How can an antibody hold a surface where greasy side chains, positive charges and exposed backbone lie side by side? Covering the hydrophobic parts also strips water from nearby polar groups, which then need new partners. That is the problem posed by this site on a BrnT family toxin from Betaproteobacteria, and the binder is an antibody Fv.

Target sequence: MAAALEWDSAVIWPDTRRQYGEPRMAAIGYIGLRLYYVVFVDRAESRRVISLRKANQREVKRYAEA

Starting design: VH: QVQLQQSGAELVRPGTSVKVSCKASGYTFTSYFMQWIKQRPGQGLEWIGVIFPGYGLTDYNANFKGKATLTADKSSSIVYMQLSSLTSDDSAVYFCARDPDLDDGFMEYWGQGTTLTVSS VL: DVVMTQTPLSLPVSLGDQASISCSSSQSLLVRKGETALHWYLQKPGQSPKLLIYKLSNRASGVPDRFSGSGSGTYFTLKISRVEAEDLGVYFCSQDSPSPETFGGGTKLEIK

Predicted complex (target, then binder):
Amino acid sequence: MAAALEWDSAVIWPDTRRQYGEPRMAAIGYIGLRLYYVVFVDRAESRRVISLRKANQREVKRYAEA
Amino acid sequence: QVQLQQSGAELVRPGTSVKVSCKASGYTFTSYFMQWIKQRPGQGLEWIGVIFPGYGLTDYNANFKGKATLTADKSSSIVYMQLSSLTSDDSAVYFCARDPDLDDGFMEYWGQGTTLTVSS
Amino acid sequence: DVVMTQTPLSLPVSLGDQASISCSSSQSLLVRKGETALHWYLQKPGQSPKLLIYKLSNRASGVPDRFSGSGSGTYFTLKISRVEAEDLGVYFCSQDSPSPETFGGGTKLEIK
Repeated sequence: MAAALEWDSAVIWPDTRRQYGEPRMAAIGYIGLRLYYVVFVDRAESRRVISLRKANQREVKRYAEA
Repeated sequence: QVQLQQSGAELVRPGTSVKVSCKASGYTFTSYFMQWIKQRPGQGLEWIGVIFPGYGLTDYNANFKGKATLTADKSSSIVYMQLSSLTSDDSAVYFCARDPDLDDGFMEYWGQGTTLTVSS
Repeated sequence: DVVMTQTPLSLPVSLGDQASISCSSSQSLLVRKGETALHWYLQKPGQSPKLLIYKLSNRASGVPDRFSGSGSGTYFTLKISRVEAEDLGVYFCSQDSPSPETFGGGTKLEIK
């Protein structure tokens, strides 16, 4: 599922809503024809998705304005 | 053959909880989103939320946060929807529906519906 | 949330008539690669909704070619070239992006 997201064109920023043991990142990016919101953690050789859902109106606008 | 078979009608009292089910067959359960839809007479269709059983990922309509909880049992290919603190406004027919592959969001296959009646 | 508005609420027809149902959205439903996240469902009495048209103009499997969908980014039309008895029921438009998914209020196609 995460491998299907187009990371090269994704809008990515740090997820600072809570203190986490590992730095969490947020992204908006395409899977196929639709924008998704994802929270993830990067580790040495992997990216672990914490949450994934379709983007809402604000997130679509954020992607378009980036 | 894709099939979504829902649990039977429920008659319950206000203030209780109910758990309805949607059993999936004919496809890889963990690879598709499953949506839940509410239909009250005269009020049309309302999206409750969605679950991706492969990762247990959920998203909910704000109107149903705290009301509805979606879970999945991968071993049985069943999605459950729990509705809590029931009121008469929860009386409706509830549908599960499956999306196509990940890049689309139309509801390609529908369960037969579960009628919930909340009465005192 | 994207508001989907259907007109008319009720559409009385005679069998063999052409029928036209309108749906509008409070924002553009254009998605990537020229696709439109607008779908149509038919719900016959006592049944679940059934997918009729997906992504603006694509007929679902088994849907006769008398059904056609068209439109722009915010205004959409479902047409039935010659209404048959099996077409009667309630038609819903829907959008699937952005979240939450939303539906029009429905249009009841019924005999005059």

The structures and binding changes described here come from a computational model's assessment of each interface, not from measurement. Residues are numbered sequentially along each chain, without a standard antibody scheme. Each candidate is built on, and compared with, the working design, meaning the best so far.

Q: What does heavy-chain F33L, in CDR-H1, do to the starting design?

A: It is predicted to be tolerated. Phe33 rests against target Met1 and Tyr36, whereas the smaller leucine makes no lasting contact with the target. The ring's contacts apparently contribute little in this setting, but nothing is gained, so phenylalanine stays.

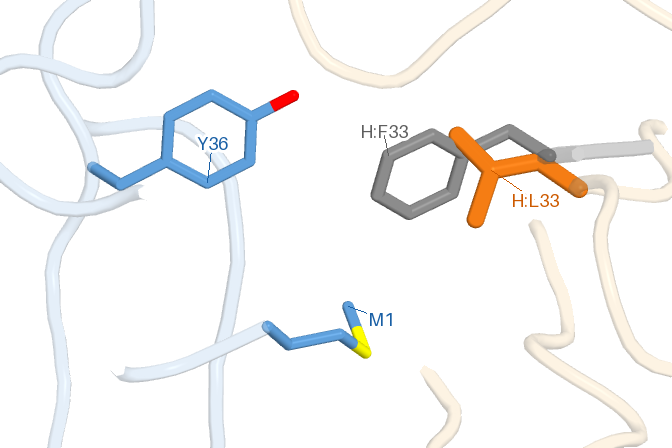
Heavy-chain F33L near target Met1 and Tyr36, with the old side chain gray, the new one orange and target residues blue. Dashes in these pictures mark polar contacts in a single prediction; only those that persist from model to model count as bonds in the text.

Q: How does heavy-chain L57N, in CDR-H2, fare?

A: This candidate is predicted to bind far better and becomes the working design. Leucine merely lies against target Ser51 and Leu52. Asparagine, similar in size but polar, hydrogen-bonds to Ser51 and to the backbone of Leu52, probably satisfying groups that leucine could only cover.

Nearby, heavy-chain Phe33 and Phe52 gain contact with target Leu52, and Phe33 also reaches Arg53. A backbone hydrogen bond between light-chain Asp1 and target Gln57 is lost.

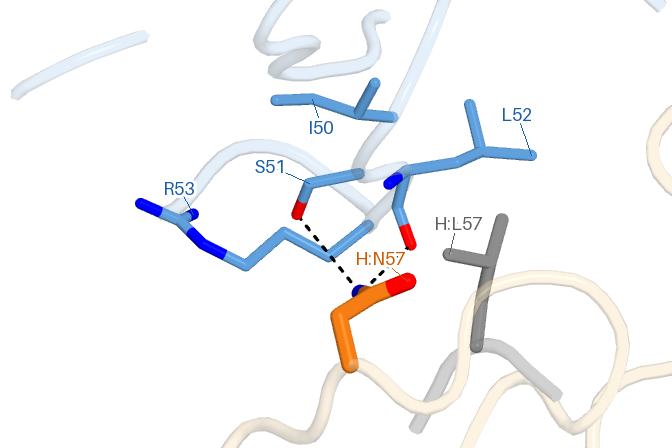
Heavy-chain L57N beside target Ile50, Ser51, Leu52 and Arg53.

Q: What follows from heavy-chain F33L/Y55W, in CDR-H1 and CDR-H2?

A: The pair is predicted to be severely damaging and is dropped. In the working design, Phe33 touches target Tyr36, Leu52 and Arg53, while Tyr55 covers Met1 and the strand from Val49 to Leu52. The candidate has no reliable modelled position on the target. Tryptophan may be too bulky, or Phe33 may matter more now that its contacts have changed.

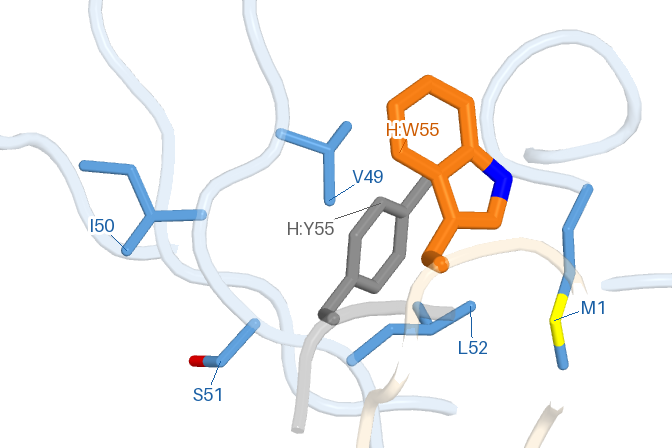
Heavy-chain Y55W with target Met1, Val49, Ile50, Ser51 and Leu52.

Q: What happens with heavy-chain D99N in CDR-H3 and light-chain K33N in CDR-L1?

A: Predicted binding is far worse, so both original residues remain. Heavy-chain Asp99 only grazes target Lys54, and light-chain Lys33 leans on target Leu33. With the asparagines, the complex cannot be placed with confidence. Each substitution removes a charge, which could affect attraction or loop shape, but these modest contacts do not explain the loss.

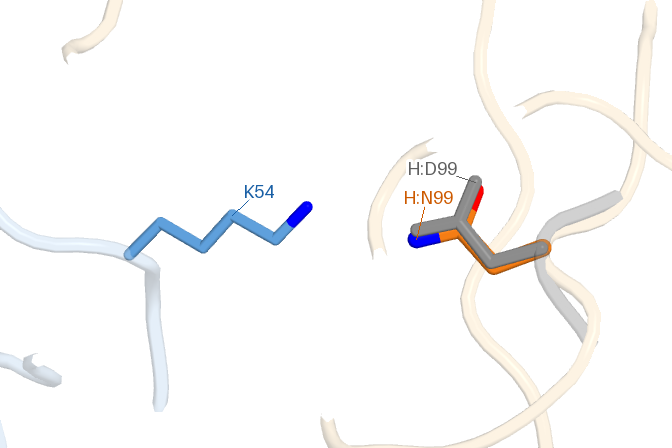
Heavy-chain D99N near target Lys54, with the candidate laid onto the earlier design's pose.

Q: What is the effect of heavy-chain L102I/D104E, both in CDR-H3?

A: Together they are predicted to be advantageous, and both enter the working design. Ile102 keeps leucine's backbone hydrogen bond to target Tyr36 and its contact with Leu52, with less contact at Met1 and Ile31. Glu104 preserves the salt bridge to target Arg34, which light-chain Asp96 and Ser97 now also lie against.

A longer acid and a differently branched hydrophobe may seat the loop better, though neither can be credited separately.

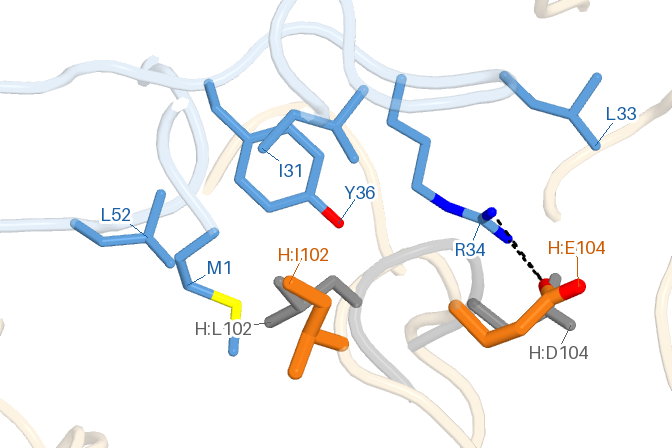
Heavy-chain L102I/D104E among target Met1, Ile31, Leu33, Arg34, Tyr36 and Leu52.

Q: Does heavy-chain D103L, in CDR-H3, change the prediction?

A: Hardly: the substitution is predicted to be tolerated, and Asp103 is retained. Both residues touch target Ile31 and make a backbone hydrogen bond to Arg34. Because an acid and a hydrophobe serve about equally, this position probably contributes mainly through its backbone.

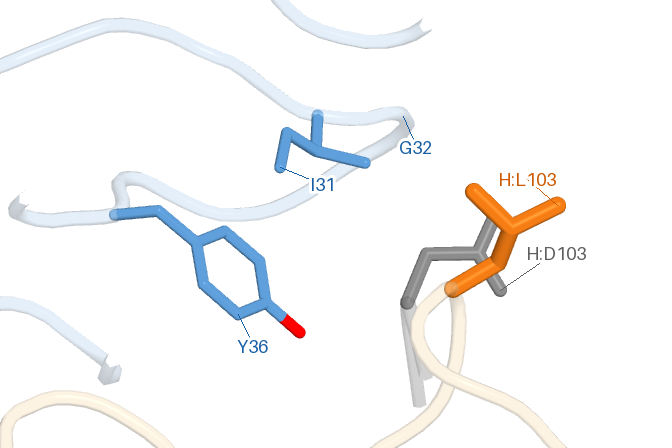
Heavy-chain D103L near target Ile31, Gly32 and Tyr36.

Q: How does light-chain Q27H/R32W, in CDR-L1, compare?

A: It is predicted to bind far worse and is set aside. Gln27 hydrogen-bonds to target Gln57. Arg32 forms a salt bridge with target Glu6, lies against Tyr30 and Leu33, and hydrogen-bonds to the backbone at Gly32 and Leu33.

No dependable bound arrangement emerges for the candidate. Tryptophan cannot replace arginine's charge, which makes it a plausible cause, but histidine may share the blame.

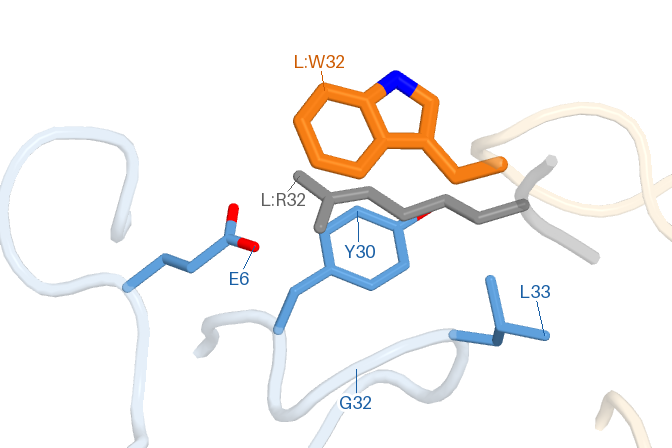
Light-chain R32W with target Glu6, Tyr30, Gly32 and Leu33.

Q: What comes of light-chain V31L, also in CDR-L1?

A: Leucine is predicted to be advantageous and is carried forward. Valine touches only target Leu33, while leucine extends to Arg34 as well, and light-chain Asp96 gives up its packing against that arginine. The extra carbon probably helps cover the nonpolar stem of Arg34 while leaving its charged tip available.

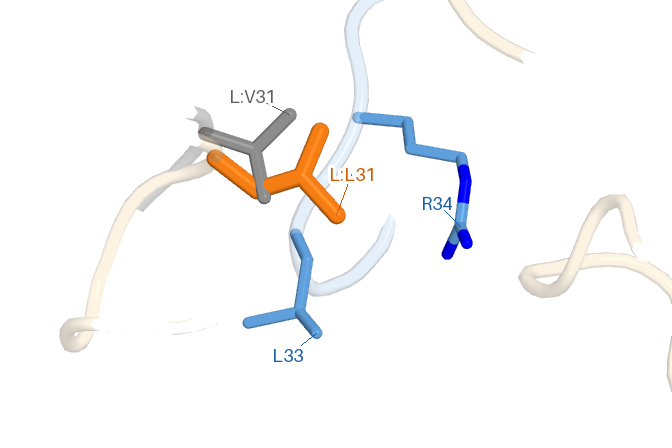
Light-chain V31L beside target Leu33 and Arg34.

Q: What does heavy-chain N57L/D103K, in CDR-H2 and CDR-H3, do?

A: Binding is predicted to be far worse, and the working design stands. Restoring Leu57 removes the hydrogen bonds to target Ser51 and Leu52, and heavy-chain Phe33 trades target Tyr36, Leu52 and Arg53 for Met1. Lys103 keeps the backbone bond to target Arg34 but leaves Ile31. Given the earlier gain from asparagine, its removal is the likelier cause.

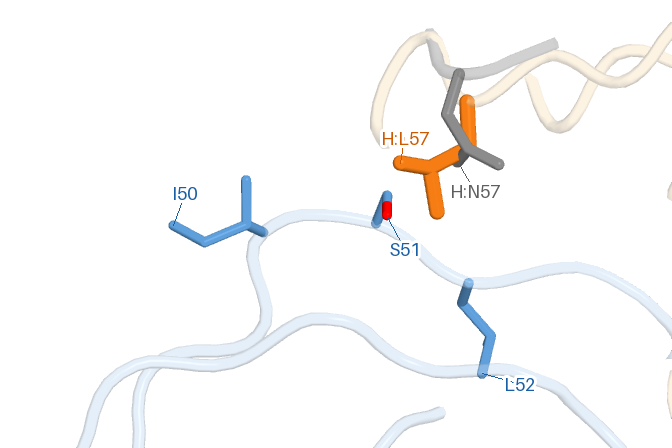
Heavy-chain N57L near target Ile50, Ser51 and Leu52, with the old binder laid onto the new pose.

Q: What is the result of heavy-chain G105P, in CDR-H3?

A: It is predicted to be damaging, so glycine stays. Gly105 scarcely meets target Arg34 and Lys54. Proline presses against both, but the salt bridge from light-chain Asp96 to target Lys54 disappears. Its rigid ring may crowd these charges or constrain the loop, so added contact need not help.

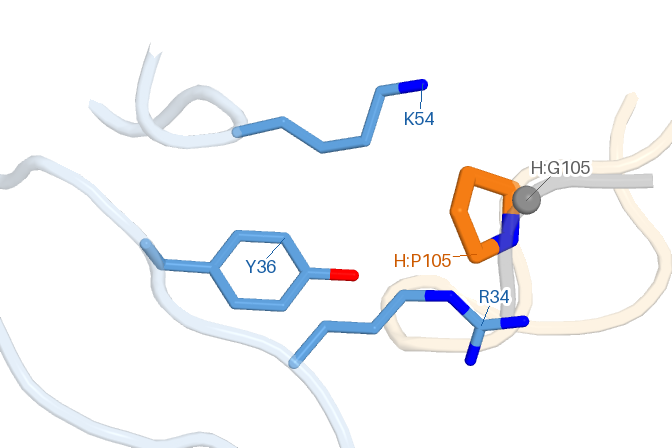
Heavy-chain G105P with target Arg34, Tyr36 and Lys54.

Q: What about heavy-chain D103K alone?

A: The charge reversal is predicted to be tolerated, without displacing the working design. Lysine keeps the contact with target Ile31 and the backbone bond to Arg34, and adds one to Tyr36, while heavy-chain Ile102 loses touch with target Leu52. This supports a backbone role for position 103 and points to N57L as the main liability in the earlier pair.

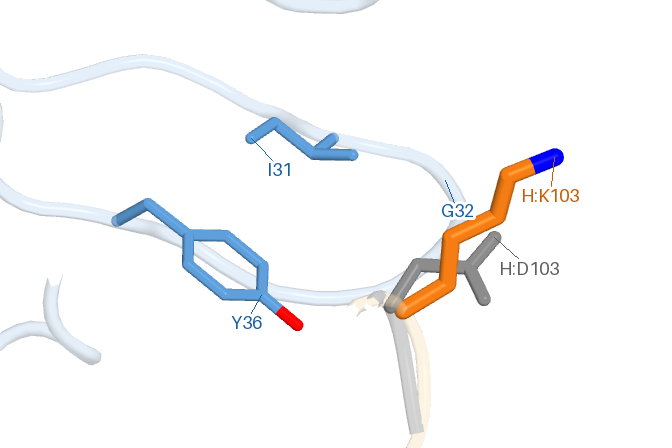
Heavy-chain D103K near target Ile31, Gly32 and Tyr36.

Q: How does heavy-chain G105P fare with light-chain E101D, in CDR-L3?

A: This combination is predicted to bind far worse and is discarded. Light-chain Glu101 pairs with target Lys54, and the shorter aspartate pairs with both Lys54 and Arg34. However, heavy-chain Pro105 has no stable target contact, light-chain Asp96 again loses its bridge to Lys54, and light-chain Ser97 leaves Arg34.

The loss exceeds that from proline alone, suggesting that the shorter acid adds a cost in this setting despite its extra partner.

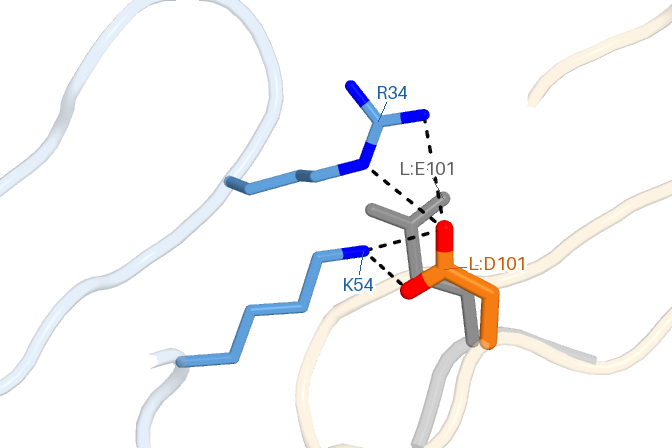
Light-chain E101D with target Arg34 and Lys54, the old binder laid onto the new pose.

Q: What follows from heavy-chain Y55T in CDR-H2 and light-chain L31I in CDR-L1?

A: The prediction is for severe damage, and neither is kept. Tyr55 spans target Val49 to Leu52, whereas threonine makes no sustained contact, and heavy-chain Phe33 and Phe52 also lose target Leu52. Light-chain Ile31 still touches target Leu33 and Arg34. Losing the aromatic ring therefore looks like the larger problem, although the substitutions are not separated.

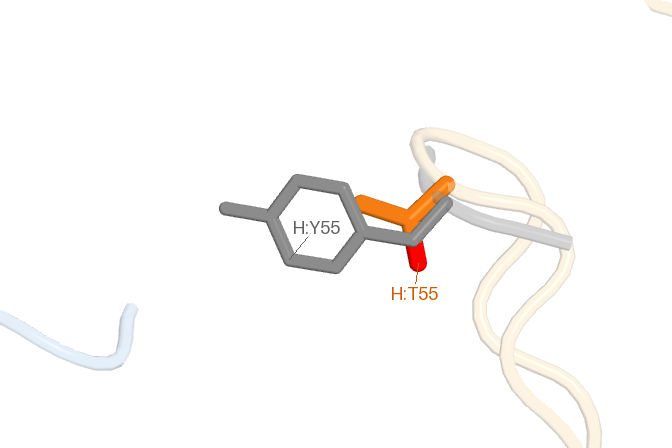
Heavy-chain Y55T, with the old binder laid onto the new pose and no target residue close enough to draw.

Q: What does heavy-chain E104R, in CDR-H3, do?

A: The candidate is predicted to bind worse, and Glu104 remains. Glutamate forms a salt bridge with target Arg34, but arginine only brushes it, and light-chain Ser97 loses its contact there too. Replacing an attractive charge pair with like charges is the natural explanation.

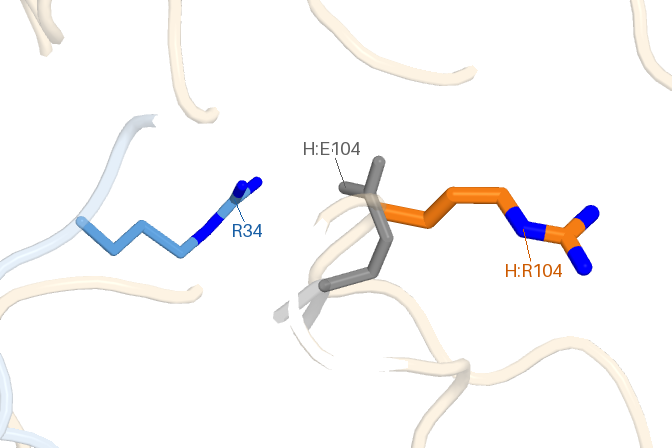
Heavy-chain E104R near target Arg34.

Q: How does light-chain E35L, in CDR-L1, turn out?

A: Leucine is predicted to be damaging and is not adopted. Both side chains lie against target Leu33, so the contacts do not explain the result. Glutamate may support the loop or offer longer-range attraction to the target's basic residues.

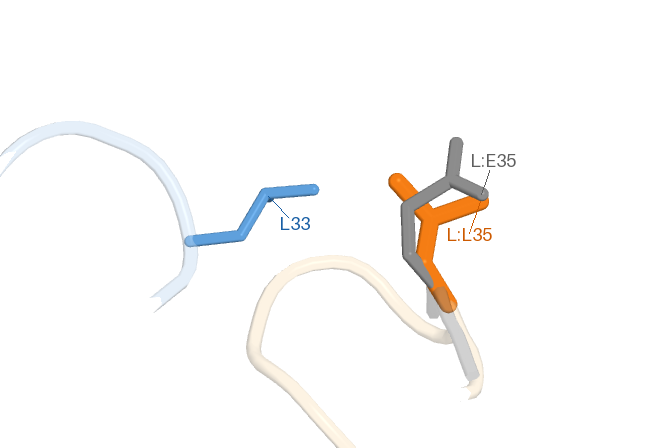
Light-chain E35L beside target Leu33.

The best design overall carries heavy-chain L57N/L102I/D104E and light-chain V31L. It is predicted to bind far better than the starting design, with a confidently modelled interface.

Final design: VH: QVQLQQSGAELVRPGTSVKVSCKASGYTFTSYFMQWIKQRPGQGLEWIGVIFPGYGNTDYNANFKGKATLTADKSSSIVYMQLSSLTSDDSAVYFCARDPDIDEGFMEYWGQGTTLTVSS VL: DVVMTQTPLSLPVSLGDQASISCSSSQSLLLRKGETALHWYLQKPGQSPKLLIYKLSNRASGVPDRFSGSGSGTYFTLKISRVEAEDLGVYFCSQDSPSPETFGGGTKLEIK

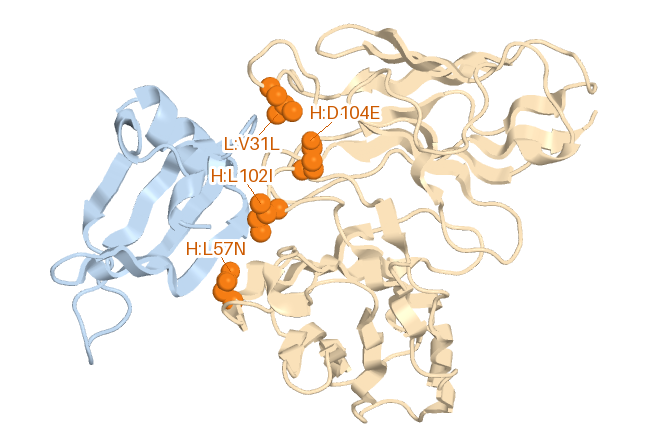
The whole final complex, with the target pale blue, the binder pale orange and side chains that differ from the start as orange spheres.

What, then, does this target want? Along its strand from Val49 to Leu52, the predictions most clearly favor a hydrogen-bonding side chain, asparagine, at heavy-chain position 57. Heavy-chain Phe33, Phe52 and Tyr55 supply the surrounding aromatic cover, and Ile102 adds hydrophobic contact.

Around target Arg34 and Lys54, the predictions favor acids, represented by heavy-chain Glu104 and light-chain Asp96 and Glu101, with glycine leaving room at heavy-chain 105. At target Leu33 and Arg34, they favor leucine over valine at light-chain 31, while light-chain Arg32 provides a partner for target Glu6. Heavy-chain 103 accepts acidic, basic or hydrophobic side chains.

The predictions argue against leucine at heavy-chain 57 or light-chain 35, a positive charge at heavy-chain 104, and proline at heavy-chain 105. They also suggest caution in replacing heavy-chain Tyr55 and Asp99 or light-chain Gln27, Arg32, Lys33 and Glu101, though that evidence comes only from paired substitutions.